Designing a minibinder against a YhcH/YjgK/YiaL family protein

A binding site that is greasy in some places and charged in others asks two things of a binder at once. It has to cover the greasy parts with side chains that avoid water, and it must not leave charges facing their own kind or polar groups without partners. The target here, a YhcH/YjgK/YiaL family protein from Desulfovibrio, poses that problem in a compact patch. A helix contributes Arg22, Asp25, Phe26, Lys28 and Ser29. A loop follows, with Leu30, Asp31, Lys34, Ala35, Leu36 and Pro37, and then a strand runs from Gly38 through Arg39, Tyr40, Leu41 and Ile42 to Gln43.

Target sequence: MFIGTLARWKEDKKYFPDALNRAVDFLKSLDPEKALPGRYLIQENDIFANIECGTGKNENERRFELHHKYIDVQMLLTGHERQDITTASLNSLPVEDRIQKDDIAFYSVSESIHSITMHLGMFVIYFPGELHAPGLLIGDGKYKKVVVKVAAKLLQ

The binder is a small protein of 63 residues. In the starting model, its first strand lies beside the target's strand, where the backbones of Glu11 and Glu13 hydrogen-bond with those of Leu41 and Arg39. Its first helix and the loop after it sit over the target's loop.

Starting binder: MEYSEDYLRIEVELPKKYLDPDLTPEDYKEILESNFEDYELLDYEVEDDGDDEYIIRLYLKKR

Predicted complex (target, then binder):
């Protein structure tokens, strides 16, 4: 997991594979106010982005998820979003396993939970196997965000 | 997207449910183009995928 900013990426990118730099370059290309919700094919199915609108979820609706095939690069465009993470070791079976169909599985998490308030110009990288709970309520609870998916095989 | 630093191809699938029905696909092409200020638009394609979305392809060159 890496918490970065667009402003610092010039200095940080030397520690990351080129495929992640292509993802951040796409983030930099967006005008946050004008960005349209939709699916953006950047490098076919190897690198693509979803721009989406949503309403923040309450604690009761919070779901911790992970991926196996894709790295997530997530950035808030407009509005307000909180994302929760855990530092606990994964010791349970998933409560819902859609890895084969949708590259997503959900887990129950009860300890070592930390909150990330998303700010404009900030992004978060979630690597395969890293549990995160996106789209949580903070402020007025409405958001537009971008999720870039980078095939993990590109880092090998 | 092309691997060349000078050229970029982006294909965008826009769900019509998020779009203003009074605007044309060409209006949305102009909005999308405005997101890539560091690039010159060389060519574009607009496809109406029937019921649910527009597909817009942008062929861009870095300024």
């Amino acid at each position: 997991m890496f918490i970065g900013t667009l402003a610092r990426w010039k200095e940080d990118k030397k520690y990351f594979p080129d495929a992640l730099n292509r993802a951040v370059d796409f983030l930099k290309s967006l005008d946050p106010e004008k960005a349209l919700p939709g699916r953006y094919l950047i490098q076919e199915n190897d690198i693509f982005a979803n721009i989406e609108c949503g309403t923040g979820k309450n604690e009761n609706e919070r779901r911790f998820e992970l991926h196996h095939k894709y790295i997530d690069v997530q950035m808030l465009l407009t509005g307000h979003e909180r994302q929760d993470i855990t530092t606990a070791s994964l010791n349970s079976l998933p409560v819902e396993d859609r890895i084969q169909k949708d590259d997503i599985a959900f887990y129950s998490v009860s300890e070592s939970i930390h909150s990330i308030t998303m700010h404009l110009g900030m992004f978060v990288i979630y690597f395969p196997g890293e549990l995160h709970a996106p789209g949580l309520l903070i402020g007025d609870g409405k958001y537009k965000k971008v999720v870039v998916k980078v095939a993990a095989k590109l880092l090998q | 997207m092309e691997y060349s630093e000078d050229y970029l191809r982006i294909e965008v699938e826009l769900p019509k449910k998020y779009l203003d029905p009074d605007l044309t696909p060409e209006d949305y092409k102009e909005i999308l183009e405005s997101n890539f200020e560091d690039y010159e638009l060389l060519d574009y394609e607009v496809e109406d995928d029937g019921d649910d979305e527009y597909i817009i392809r942008l062929y861009l060159k870095k300024r």

Every structure and every outcome described here is a computed estimate, not a measurement. Each trial is compared with the running best, which changes only when a trial improves on it.

The first trial is Glu13Arg, in the binder's first strand. Glu13 pairs with the target's Arg39 through its backbone, and its side chain lies against the same residue. The mutant is about as likely to bind as the starting design, by the model, so the start remains the running best. Arg13 keeps the backbone hydrogen bond but loses the side-chain contact. A likely reason for the small effect is that the backbone pairing does not depend on the side chain's charge.

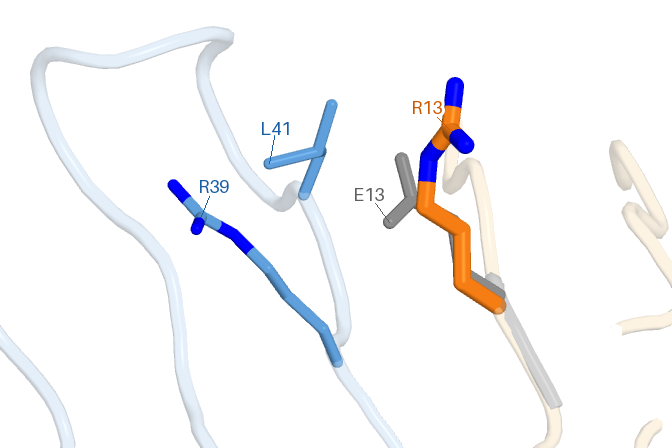
Close-up of Glu13Arg with the target's Arg39 and Leu41; the old side chain is gray, the new one orange and the target's residues blue. In every panel, a dashed line is a polar contact in that particular model; a bond that most other predictions lack is treated as absent in the text.

The second trial joins two mutations, Tyr3Asp/Ile31Asp. Tyr3, in a loop near the start of the chain, only brushes the target's Gln43, while Ile31, on the first helix, rests against Leu36. The double mutant is less likely to bind, by the model, and is set aside. The predicted placement is too uncertain to read new contacts from. The charge at position 31 probably matters, since aspartate is a poor match for greasy Leu36, but the pair was not separated.

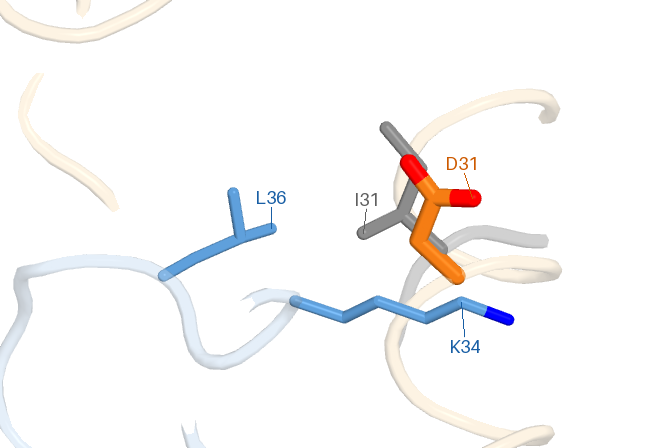
Close-up of Ile31Asp, with the target's Lys34 and Leu36 drawn.

Next comes Tyr3Asn/Arg9Ser. Tyr3 has the same slight contact with Gln43, and Arg9, on the first strand, lightly meets Leu41 and Ile42. By the model, this version is neither more nor less likely to bind, and the start stays in place. Asn3 has no lasting contact with the target, while Ser9 keeps the light touch on Leu41 and Ile42. With so little contact to lose at either position, a flat result is unsurprising.

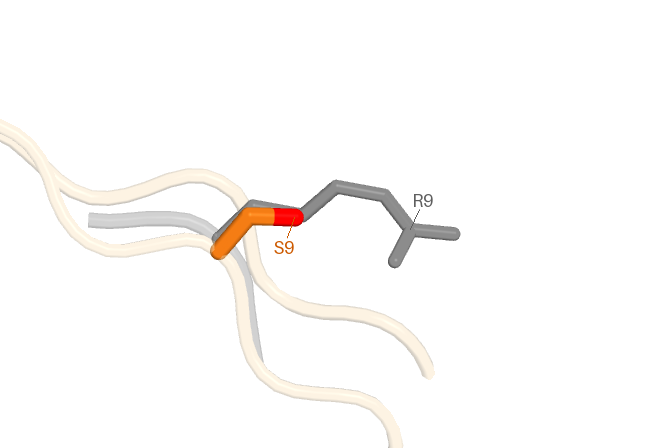
Close-up of Arg9Ser, where no target residue is close enough to be drawn.

Leu14Ile/Ile31Leu trades one greasy side chain for another at two places. Leu14, near the end of the first strand, and Ile31, on the helix, both sit against the target's Leu36. The model rates the result far less likely to bind, so the start is kept. No dependable arrangement at the interface is left to describe. Leucine and isoleucine match in size and greasiness, so neither property explains the drop, and the contacts do not show which mutation matters more.

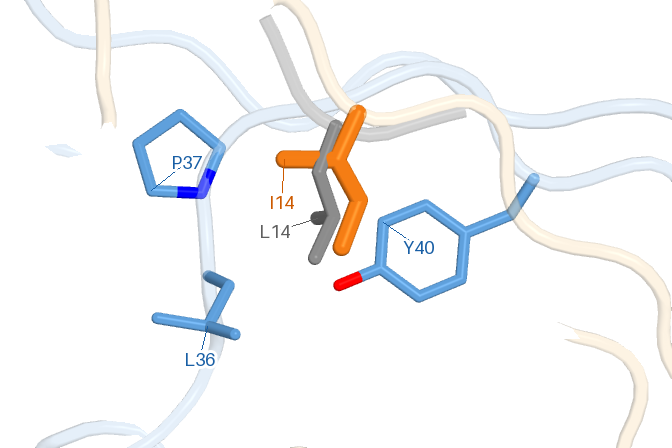
Close-up of Leu14Ile, with the target's Leu36, Pro37 and Tyr40 drawn.

Met1Ile changes the first residue, which has no lasting contact with the target. By the model, the mutant is about as likely to bind as before, and the running best is unchanged. Ile1 finds no steady partner either. One greasy residue has replaced another away from the interface, which probably accounts for the lack of effect.

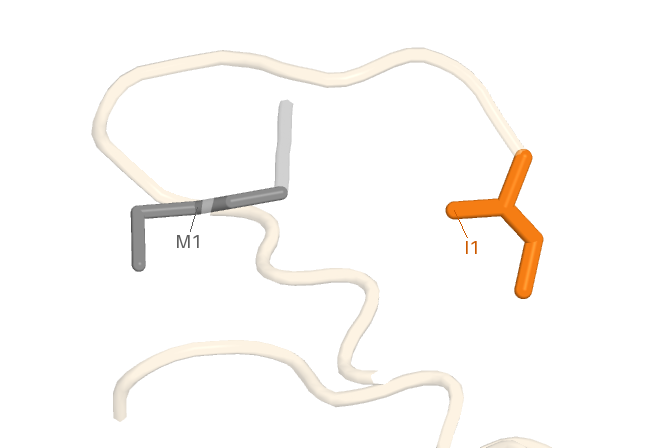
Close-up of Met1Ile, with the old binder laid onto the new pose and no target residue close enough to be drawn.

Leu14Ile returns in the next trial, now as Leu14Ile/Tyr28Phe. Leu14 again covers the target's Leu36, and Tyr28, on the helix, touches that residue only lightly. This pair too is far less likely to bind, by the model, and is not carried forward. Once more the predicted pose is too unsure to give contacts. Leu14Ile is common to both large losses, which makes it a suspect, but it had a different partner each time and was never tested alone.

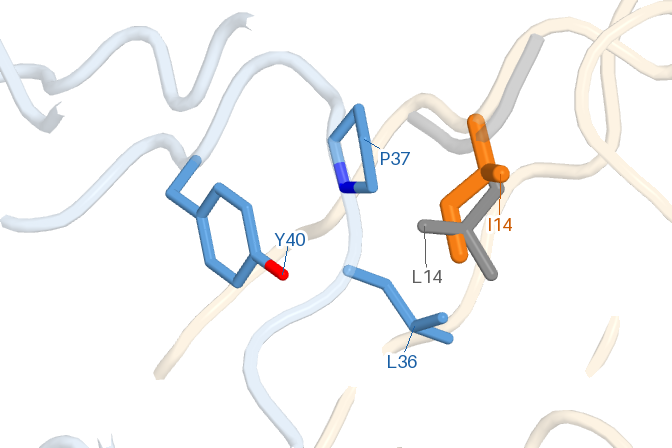
Close-up of Leu14Ile in this second pairing, with the target's Leu36, Pro37 and Tyr40 drawn.

Glu13Thr/Asn35Lys alters the strand and the end of the helix. Glu13 makes its backbone bond and side-chain contact with Arg39, and the side chain of Asn35 hydrogen-bonds to the backbone of Asp31. The mutant is far less likely to bind, by the model, leaving the start as the running best. Its interface cannot be read with any confidence. Lysine may suit position 35 poorly because it brings a positive charge near the target's Lys34, though Glu13Thr could share the blame.

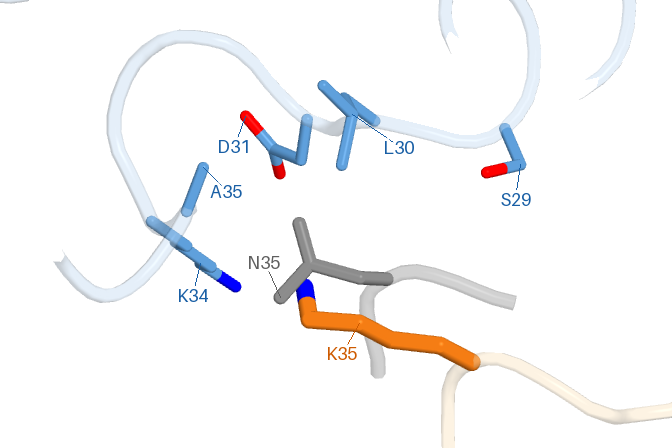
Close-up of Asn35Lys, with the target's Ser29, Leu30, Asp31, Lys34 and Ala35 drawn.

Glu11Asp/Phe36Ala shortens two side chains. Glu11 pairs with Leu41 through its backbone and also lies against it, while Phe36, in the loop after the helix, covers Ser29. By the model, the shortened version is less likely to bind, and the start holds. Asp11 keeps both contacts with Leu41, but Ala36 has only a faint one with Ser29. The contacts therefore point to the lost bulk of the phenylalanine, without proving it.

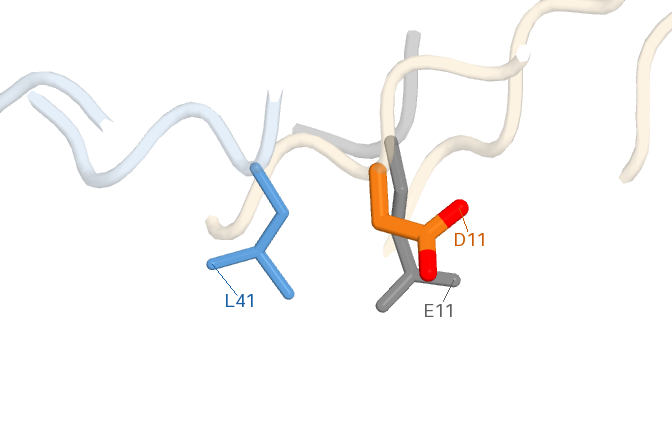
Close-up of Glu11Asp, with the target's Leu41 drawn.

Leu14Asn/Ile31Trp revisits the two residues that cover Leu36, making one polar and the other large and aromatic. The model considers the mutant far less likely to bind, and it is dropped. No trustworthy contacts remain. Polar asparagine is a doubtful neighbor for Leu36, and tryptophan may be too big for the space that isoleucine fills, but the trial cannot tell these apart.

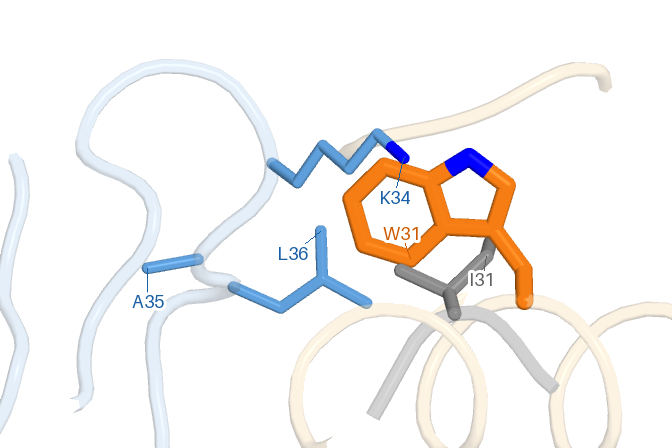
Close-up of Ile31Trp, with the target's Lys34, Ala35 and Leu36 drawn.

Met1Gly/Ile10Leu works at the chain's start and on the first strand. Met1 has no steady contact, and Ile10 lightly meets Phe26, Tyr40 and Leu41. The double mutant is more likely to bind, by the model, and becomes the new running best. Leu10 now sits firmly against Tyr40 and Ile42, and Gly1 grazes Leu41, Ile42, Gln43 and Glu44. The fuller greasy contact at position 10 is a plausible cause, but the two mutations share the credit.

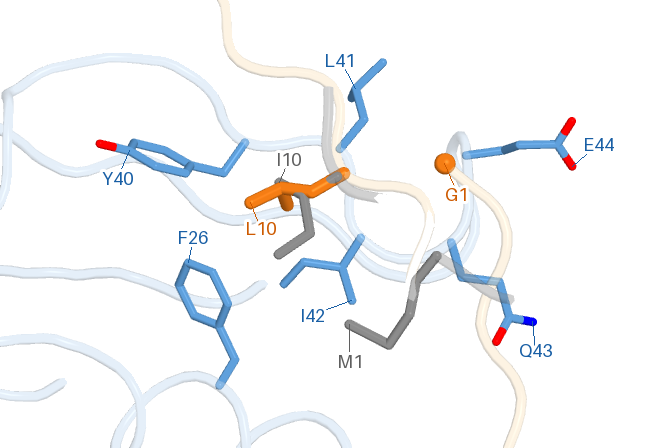
Close-up of Met1Gly/Ile10Leu, with the target's Phe26, Tyr40, Leu41, Ile42, Gln43 and Glu44 drawn.

Leu32Arg/Asn35Gln builds on that design. Leu32, on the helix, covers Leu36 and Tyr40, and Asn35 still bonds to the backbone of Asp31. This variant is less likely to bind, by the model, so the running best stands. Gln35 does well for itself, with a backbone bond to Asp31, a hydrogen bond to Tyr40 and contact with Ala35 and Leu36. Arg32, however, only skims Leu36 and Tyr40, and both Leu14 and Tyr18 lose their places on the loop. A charged residue over a greasy patch is the likelier fault.

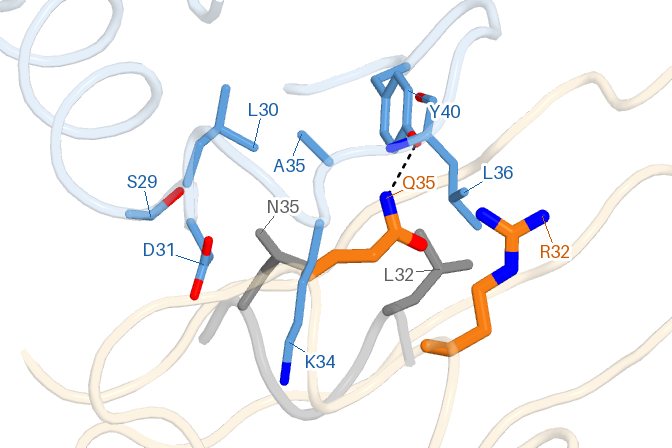
Close-up of Leu32Arg/Asn35Gln, with the target's Ser29, Leu30, Asp31, Lys34, Ala35, Leu36 and Tyr40 drawn.

Leu8Tyr/Asn35Lys tries lysine at position 35 again with a new partner. Leu8, on the first strand, lightly touches Ile42, and Asn35 has its bond to Asp31. By the model, the outcome is a mutant far less likely to bind, and the running best is kept. The interface is again too uncertain to describe. Repulsion between Lys35 and the target's Lys34 would fit both trials of this lysine, though neither tested it alone.

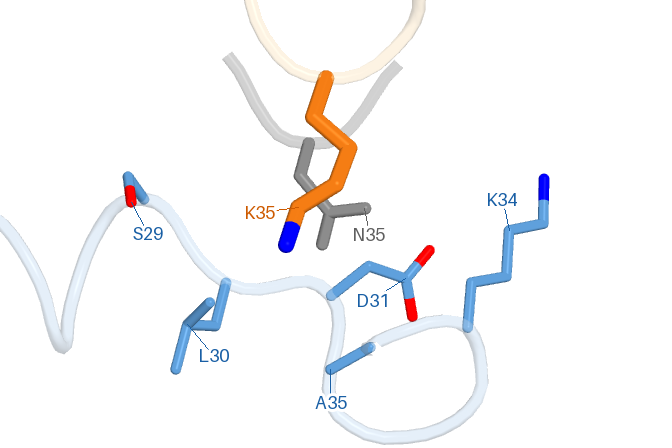
Close-up of Asn35Lys in its pairing with Leu8Tyr, with the target's Ser29, Leu30, Asp31, Lys34 and Ala35 drawn.

Asn35Ile/Glu37Lys puts a greasy residue at the helix end and reverses a charge in the loop beyond it. Asn35 bonds to Asp31, while Glu37 has no steady contact in the running best. The new version is more likely to bind, by the model, and takes over as the running best. Ile35 covers Leu30, Lys34, Ala35 and Leu36 and makes a backbone bond with Asp31. Lys37 lightly touches Asp31, whose charge is opposite to its own. The broad greasy contact of Ile35 probably helps, but Lys37 may contribute too.

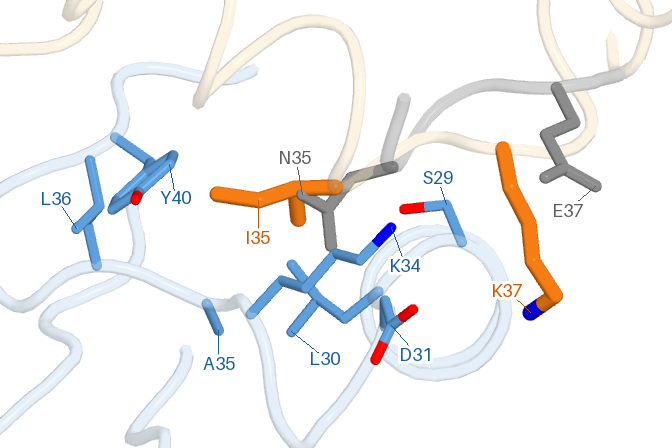
Close-up of Asn35Ile/Glu37Lys, with the target's Ser29, Leu30, Asp31, Lys34, Ala35, Leu36 and Tyr40 drawn.

Val12Thr/Phe36Tyr adds a hydroxyl group at each of two sites. Val12, on the first strand, lies against Tyr40, and Phe36 now reaches Phe26, Ser29, Leu30 and Tyr40. The pair makes the design far less likely to bind, by the model, and is rejected. Thr12 keeps Tyr40, but Tyr36 holds only Phe26 and Ser29, and Ile35 loses Leu36. Added polarity in a mostly greasy setting is a reasonable explanation, with the share of each mutation unknown.

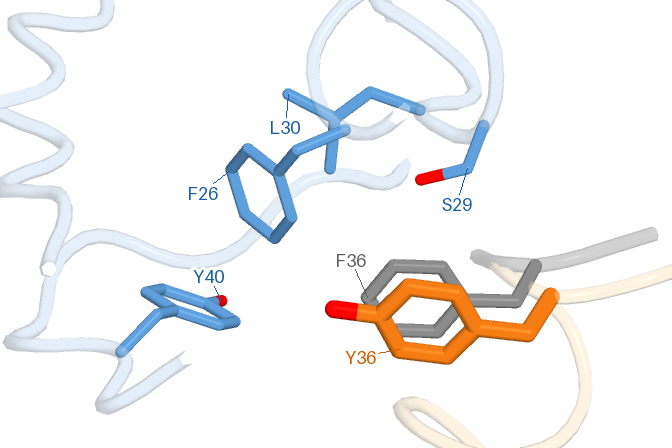
Close-up of Phe36Tyr, with the target's Phe26, Ser29, Leu30 and Tyr40 drawn.

Leu14Met changes a single residue, the one on the first strand that covers the target's Leu36. By the model, the mutant is far more likely to bind, and it becomes the running best. Met14 still rests on Leu36. Elsewhere, Ser34 meets Lys34, Ile35 gains Tyr40, and Lys37 makes a backbone bond with Ser29, while Ile31 and Leu32 lose their firm contacts with Leu36. Methionine is greasy like leucine but more flexible, which may let the neighbors settle differently. The contacts alone do not account for so large a gain.

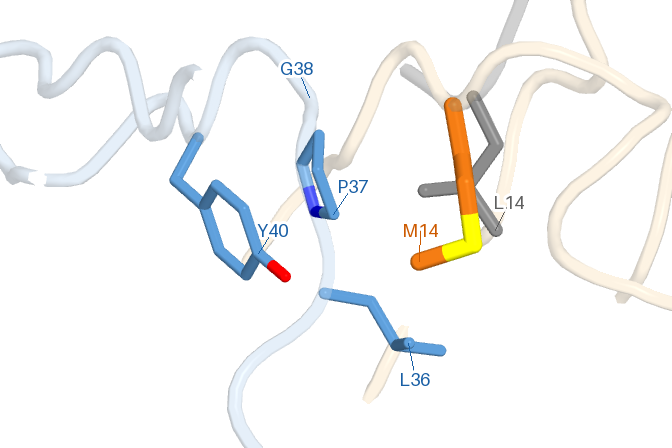
Close-up of Leu14Met, with the target's Leu36, Pro37, Gly38 and Tyr40 drawn.

Tyr39His concerns the second strand, where Tyr39 lies against Ser29. The mutant is about as likely to bind as its parent, by the model, so the running best is unchanged. His39 touches Ser29 only lightly. This contact at the edge of the site probably carries little weight.

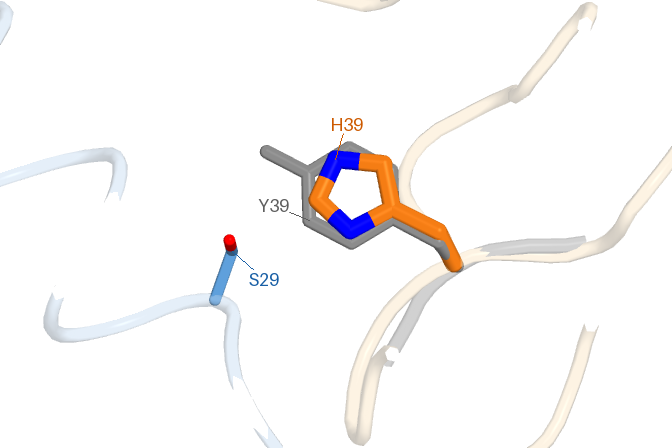
Close-up of Tyr39His, with the target's Ser29 drawn.

The overall best is therefore the Leu14Met design, which also carries Met1Gly, Ile10Leu, Asn35Ile and Glu37Lys. It is far more likely to bind than the starting design, by the model.

Final binder: GEYSEDYLRLEVEMPKKYLDPDLTPEDYKEILESIFKDYELLDYEVEDDGDDEYIIRLYLKKR

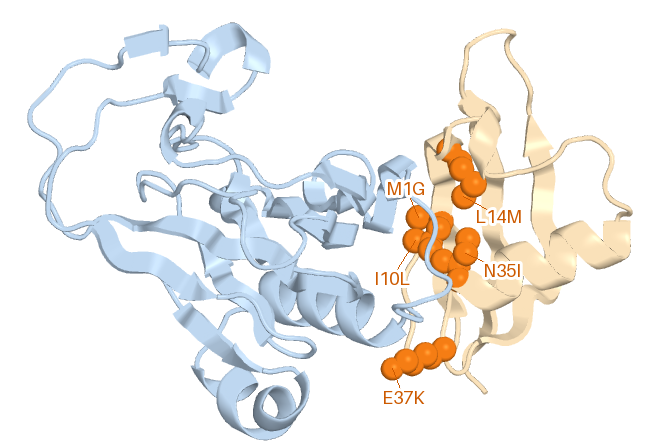
The whole final complex, with the target pale blue, the binder pale orange and the side chains that differ from the start shown as orange spheres.

What does this target want from a binder? The predictions favor a strand that pairs with Arg39 and Leu41 through the backbones of residues 11 and 13. Arginine is tolerated at 13, while threonine there was tried only beside a harmful partner or as part of one harmful pair. Around that strand, greasy side chains suit the site: leucine at 10 and valine at 12, near Tyr40 and Ile42, and above all methionine at 14 over Leu36, the one gain that a single mutation isolates.

From the helix and the loop after it, the site favors isoleucine at 35, against Ala35, Leu36 and Tyr40, and phenylalanine at 36, against Ser29, Leu30 and Tyr40. Lysine at 37 fits beside Asp31, though its benefit was never separated from that of Ile35. Isoleucine at 31 and leucine at 32 are best left alone, since every replacement tried there came with a loss, always alongside another mutation.

The things to avoid are charge or polarity facing Leu36, lysine at 35 near the target's Lys34, and a smaller or more polar residue in place of Phe36. Most of these warnings come from paired mutations, so they are strong hints, not settled rules. Positions 1 and 39 appear more forgiving, and single mutations are the clearest way to test the rest.